# Editing a minibinder against Golgi SNAP receptor complex member 1

The target was Golgi SNAP receptor complex member 1, from Neoptera.

Target sequence: MTDVVDLRKQARHLENEIDAKLVAFSKLGINTSARHVNADEIPLLDEEQVFENMASEIETLLSKLLFINERMSELQPNGAAMLHTMQRHKEILKDYKLEFNKIRNNFIARKDREDLLGSVRKEIE

Starting binder: SAMEEFKRSVRELLERARRGDLDAIRQIKAALRERLDTLPESERSEYLIFAVEALAAIREIEARQ

A model of the two together, with the target as the first chain:
């Protein structure tokens, strides 16, 4: 069943899931100095791969939320309360996209700084 | 469950790392990698959130060293 009430429930579920992932994702954006001195005998988790996997999941969830919001708009009855509800969902999606892009840009900037610092250290050695 | 046992083991390693056992950091990353290789698809989302949080905790520990 795909009536508007069911679609609203799906939208709230997706919004909650995106929020939880964005909270976790923002913790990776924290700038720290890291040195990777490993014995290469044991496979270790690659932080960049985890970042890319989480970003991909969030992008998929954002796309699903957009689809649900568009479906709700197509099925929306005339009514001020529903119009306000749809505006709220659109604003939530917009805010999540902005937060996601901010976190992603912070991680990329940290990665670029770490690559630069690594190159300097390599030349000093 | 296997996931909860995995999370508990990583949390114990984090406590060791907080007490200065830096080899625990390598063990955490190895455990996370091994779990990823055997992970059921239905648990990937839960794993990713936990892995991100564990990596963030490691970064905090390393920043204090």
């Amino acid at each position: 069943m795909t009536d508007v009430v069911d679609l609203r429930k799906q939208a709230r579920h997706l919004e909650n899931e995106i929020d939880a992932k964005l909270v976790a994702f923002s913790k990776l954006g924290i700038n720290t100095s890291a040195r990777h001195v490993n014995a290469d005998e044991i496979p270790l988790l690659d932080e960049e791969q985890v970042f890319e996997n989480m970003a991909s999941e969030i992008e998929t969830l954002l796309s699903k939320l957009l689809f649900i919001n568009e479906r709700m708009s197509e099925l929306q009855p005339n009514g001020a309360a529903m119009l306000h509800t749809m505006q709220r969902h659109k604003e939530i999606l917009k805010d999540y996209k902005l937060e996601f892009n901010k976190i992603r840009n912070n991680f990329i900037a940290r990665k670029d700084r770490e690559d630069l610092l690594g190159s300097v250290r390599k030349e000093i050695e | 469950s296997a996931m909860e046992e995995f999370k508990r083991s990583v949390r114990e390693l984090l406590e060791r790392a907080r007490r200065g056992d830096l080899d625990a950091i390598r063990q955490i990353k190895a455990a996370l990698r091994e779990r990823l290789d055997t992970l059921p698809e239905s648990e990937r989302s839960e794993y990713l959130i936990f892995a991100v949080e564990a990596l963030a905790a490691i970064r905090e520990i390393e920043a204090r060293q």

All structures and effects on binding described here were computed predictions, not measurements.

## Where binder helices 2 and 3 meet the target

With L36I+S45L, the target was predicted to be held more weakly than by the parent, the best design so far. In the parent, L36 on helix 2 grazed target L45, and S45 on helix 3 hydrogen-bonded to target K21. A leucine side chain cannot make that bond, which may be why the binder moved, setting I36 against target L117 and R121 and its new L45 against target R113.

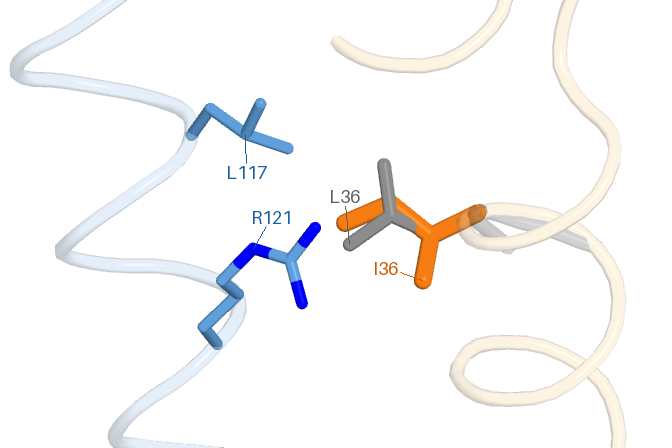
L36I near target L117 and R121, with the parent laid onto the new pose (old side chain gray, new orange, target residues blue). Each close-up shows one of several predicted models, with close polar atoms joined by dashes; the text counts only contacts that most of the models share.

The K29R+A30V variant was dropped, with far worse predicted binding. Binder K29 had rested on target L44 and made a backbone hydrogen bond with target L45, while binder A30 skimmed the same loop. No reliable binding arrangement emerged, so neither edit could be singled out.

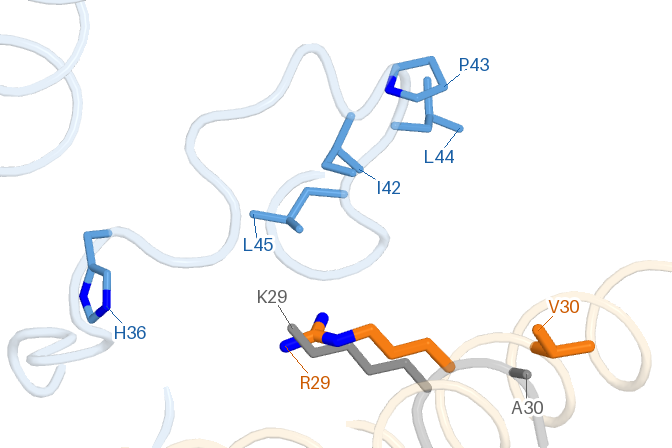
K29R+A30V beside target I42, P43, L44 and L45.

The L48M+V52L+E62M design was modelled as a far weaker binder than the parent. On helix 3, L48 had sat against target N53, M54 and E57, and V52 against target A24 and L28, while E62 had no lasting contact. The variant found no convincing placement, perhaps because longer side chains crowded the target's helices.

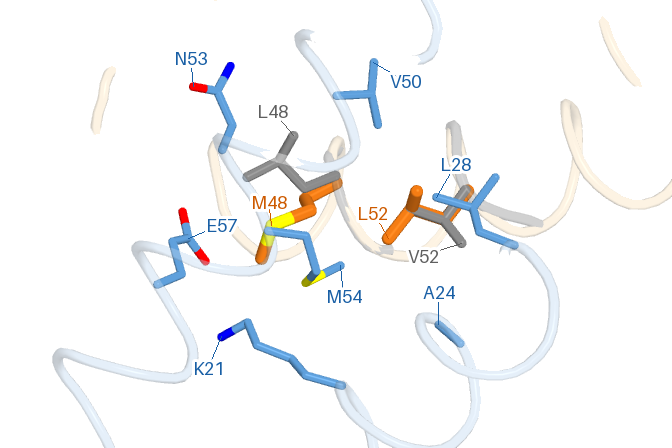
L48M+V52L laid onto the parent's pose, near target A24, L28, N53, M54 and E57.

Adopting L32R+L36A was expected to loosen the hold on the target greatly. Both binder leucines had faced target L45, L32 closely and L36 only lightly. The resulting complex was uncertain, and charging one leucine while shortening the other probably deprived target L45 of its hydrophobic seat.

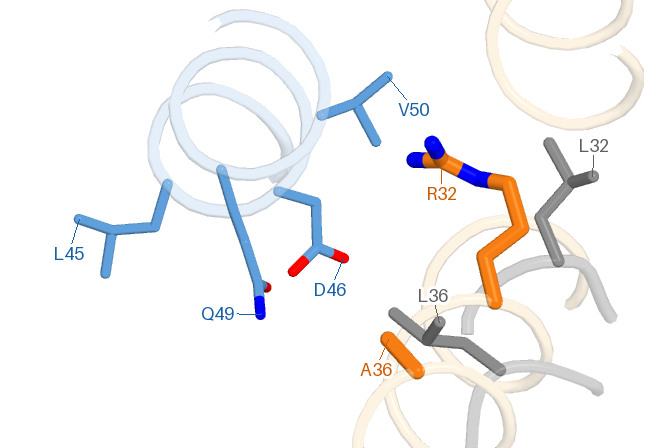
L32R+L36A near target L45, D46, Q49 and V50.

The K29G+S45K variant brought no real predicted gain or loss, so the parent stayed. The binder did shift, however. G29 gave up the loop at target L44 and L45 to brush target R113, and binder K45 found no steady partner in place of target K21. The tie therefore said little about whether the original site tolerated these edits.

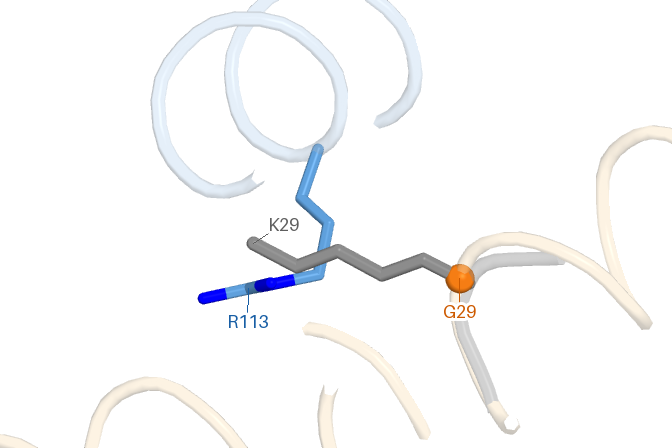
K29G near target R113, with the parent laid onto the new pose.

The K29G+R59K design was about level with the parent in computed binding and was not kept. Binder R59 had lain against target T32 and formed a salt bridge with target E47. Although lysine preserved the charge, the binder moved again, leaving G29 just touching target R113 and K59 just touching target L117. Such faint contacts did not explain the tie.

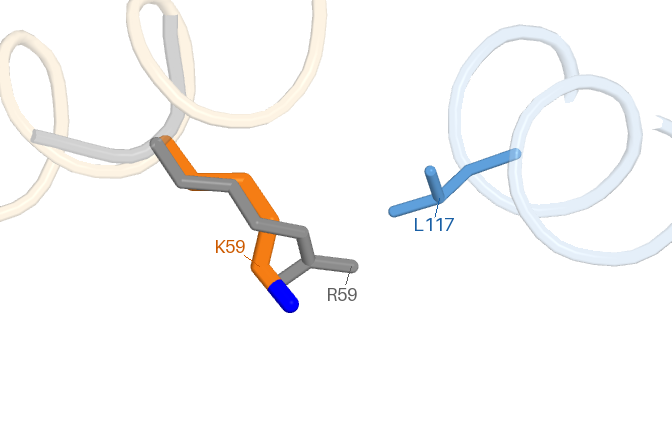
R59K near target L117, with the parent laid onto the new pose.

With L32R+L55I, the predicted grip on the target weakened. Binder R32 only grazed target E41, where leucine had packed against target L45. Binder I55 kept target E47 and V50 and added L28 and L45, and other binder residues gained packing on target Q49 and V50. But binder K29 lost target L44 and L45, and binder R33 lost target P43, suggesting that extra packing could not repay a loosened loop.

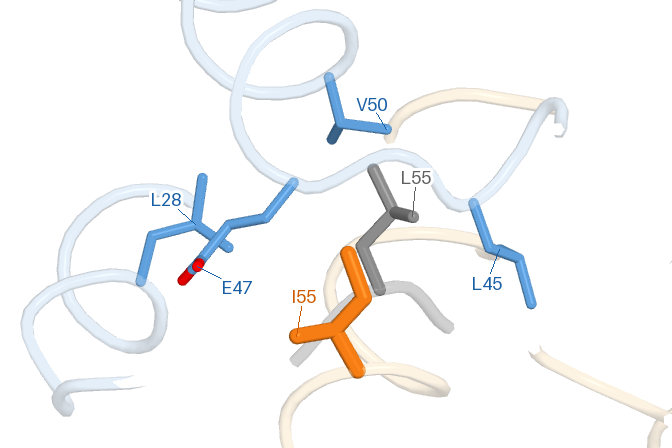
L55I among target L28, L45, E47 and V50.

## The rim and the hydrophobic center

The R26W+I49Y variant was a keeper, predicted to bind better, and became the parent. On helix 2, W26 lay against target I42, whereas arginine had met target L44. On helix 3, Y49 covered target A20, K21 and A24, where isoleucine had reached only K21. Broad aromatic rings plausibly buried more surface, though their separate contributions were unknown.

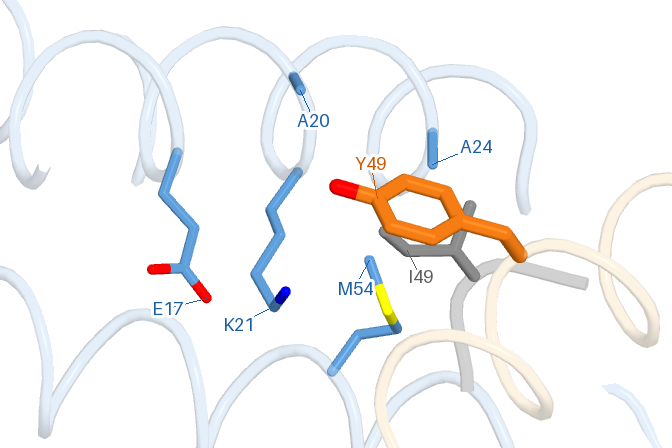
I49Y beside target A20, K21 and A24.

The L48Y+L55Y design was computed to be a much weaker binder than this new parent. Binder L48 had fitted against target N53, M54 and E57, and binder L55 against target E47 and V50. No dependable complex formed, possibly because rigid, polar-tipped rings were too bulky for these central positions.

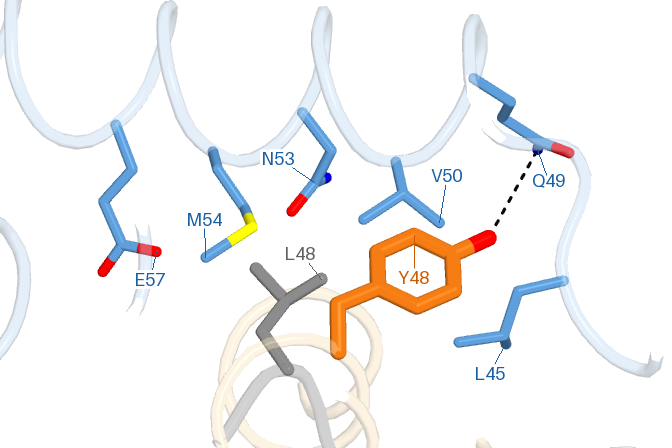
L48Y near target V50, N53, M54 and E57.

Taking on K29E+L36F was predicted to leave the target held far more weakly. Binder K29 had engaged target L44 and L45, with binder L36 at the edge of the latter, and the variant could not be placed with confidence. Glutamate may have been repelled by nearby target D46 and E47, but the phenylalanine's bulk could also have mattered.

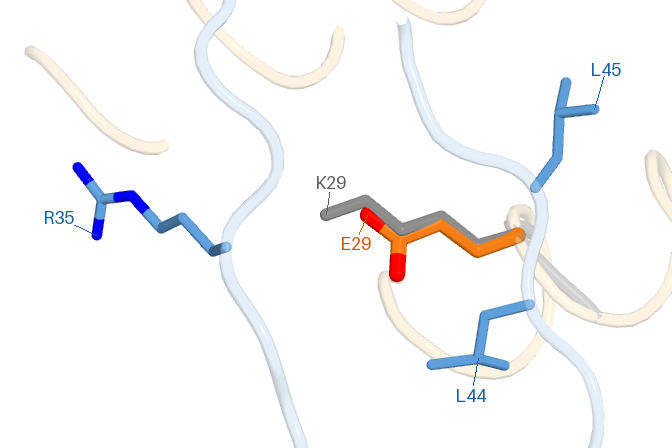
K29E laid onto the parent's pose, near target R35, L44 and L45.

The W26Y+L55W variant was discarded, its modelled binding far worse. Binder W26 had covered target I42, and binder L55 had met target E47 and V50. No trustworthy arrangement replaced those contacts. A large ring at position 55 was again a suspect, though not a proven one.

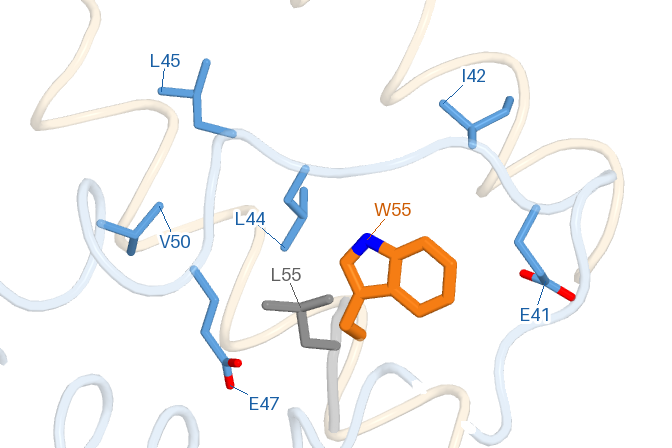
L55W near target L44, L45, E47 and V50.

## Polar contacts around target N53 and E47

The W26R+R44I+Q65R design was a far weaker predicted binder than the parent. Binder W26 had packed against target I42, and binder R44 had hydrogen-bonded to target N53. The binder repositioned, with I44 against target R113 and neither new arginine steadily engaged. Losing both a ring and a polar anchor may have unseated it.

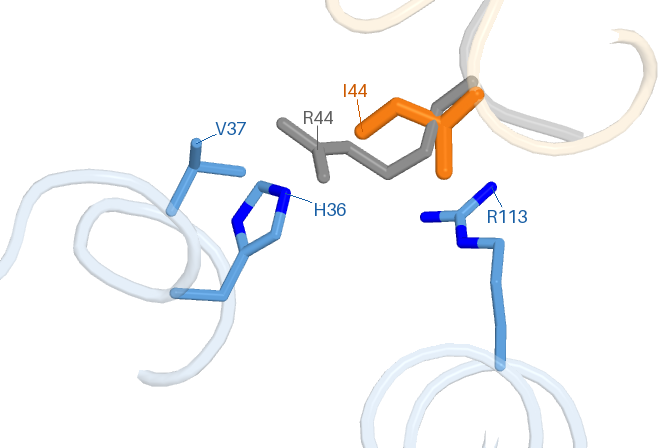
R44I near target H36, V37 and R113, with the parent laid onto the new pose.

With K29W+R44H, a much looser hold on the target was expected. Binder K29 had lain along target L44 and L45, while binder R44 reached target N53. The variant had no well-defined placement, perhaps because stiff rings could not stand in for long, flexible, positive side chains.

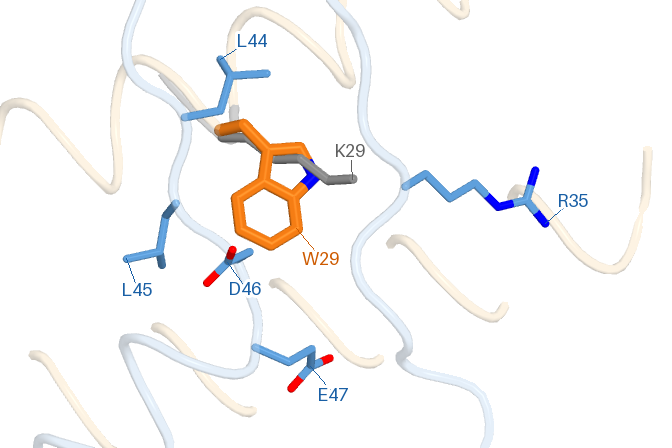
K29W laid onto the parent's pose, near target L44, L45, D46 and E47.

The K29R+Y49R+E62A variant was kept for its better predicted binding and became the parent. Binder R29 retained lysine's contacts, adding a hydrogen bond to the backbone of target L45 and a salt bridge with target E47. Binder V52 also gained target M54. Meanwhile, binder R49 lost the tyrosine's packing, and position 62 remained out of steady contact.

Arginine's forked, positive tip can serve several oxygens at once, making K29R the likeliest contributor. It was never isolated, though, and had fared badly alongside A30V.

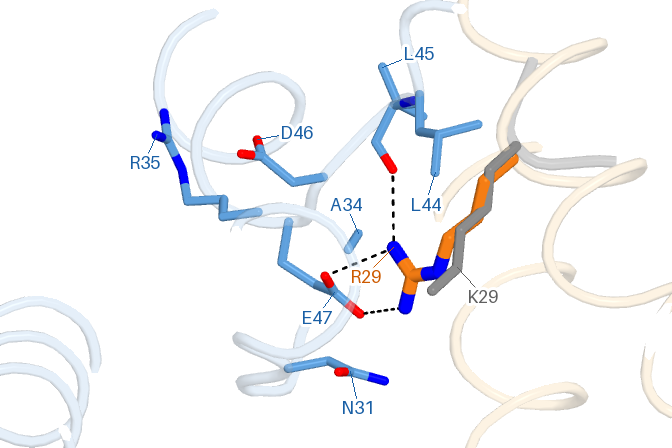
K29R beside target L44, L45, D46 and E47.

## Packing against the target's helices and loop

The R44V+Y47F+V52I design was modelled as a much poorer binder than the parent. Binder R44 had bonded to target N53, Y47 had skimmed target L45, and V52 had nestled among target A24, K27 and M54. The binder relocated, with V44 on target R113, I52 on target L116 and F47 grazing target V120. A lost hydrogen bond or crowding at position 52 could have driven the move.

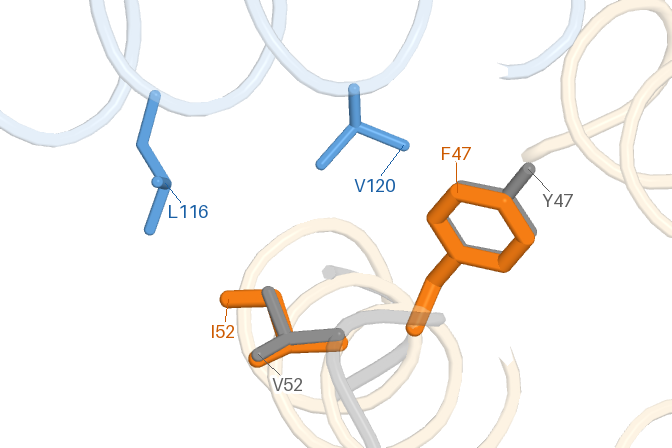
V52I+Y47F near target L116 and V120, with the parent laid onto the new pose.

With W26V+A30M+R49Y, the target was predicted to be held about equally tightly, and the parent stayed. Binder V26 left target I42 and only brushed L44, but binder M30 covered both. Binder Y49 recovered target A20, K21 and A24, and binder L55 regained target V50. These gains apparently offset the loss of binder R29's salt bridge to target E47, S45's hydrogen bond to target E57 and V52's packing against target M54.

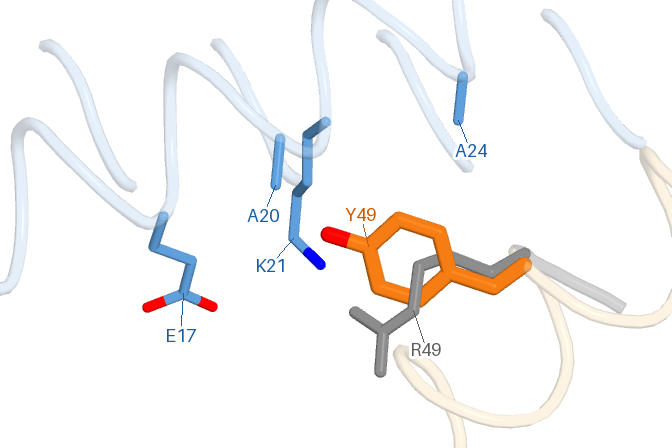
R49Y beside target E17, A20, K21 and A24.

The L32N+R33N+L55F variant was set aside, with far worse computed binding. Binder L32 had supported target L45, R33 had stretched along target P43, L44 and L45, and L55 had met target E47. No credible complex emerged. Short, polar asparagines probably covered the hydrophobic loop poorly, and position 55 again carried a ring.

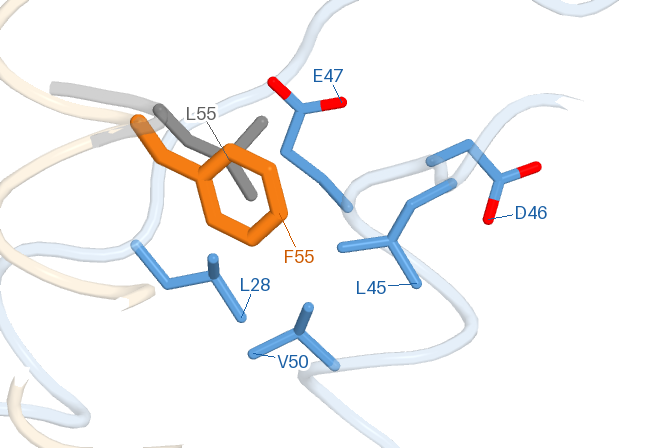
L55F laid onto the parent's pose, near target L28, L45, E47 and V50.

## The whole interface

The best design was R26W+K29R+I49R+E62A relative to the start. It was predicted to bind far better than the starting binder, with a confidently modelled interface.

Final binder: SAMEEFKRSVRELLERARRGDLDAIWQIRAALRERLDTLPESERSEYLRFAVEALAAIREIAARQ

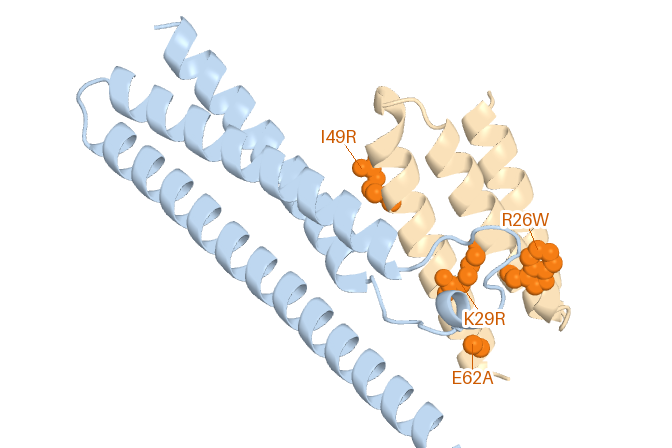
The final complex, with the target pale blue, the binder pale orange and side chains that differ from the start as orange spheres.

On binder helix 2, the predictions favored side chains that cover the target's hydrophobic I42 to L45 loop: tryptophan at 26, leucine at 32 and a long arginine at 33. Arginine at 29 linked that loop's backbone to acidic target E47. The tryptophan was replaceable in a design where binder M30 covered target I42 instead.

On helix 3, they favored an aliphatic center of L48, V52 and L55, framed by polar residues. Binder R44 bonded to target N53 and binder S45 to target K21 and E57, while binder E53 and R59 formed salt bridges with target K27 and E47, respectively. Binder positions 49 and 62 needed no steady contact.

The predictions disfavored designs with larger residues at binder positions 48 or 52, rings at 55, polar residues at 32, glutamate or tryptophan at 29, or replacements for R44. Because edits always came in groups, these are patterns to be wary of rather than verdicts on single residues.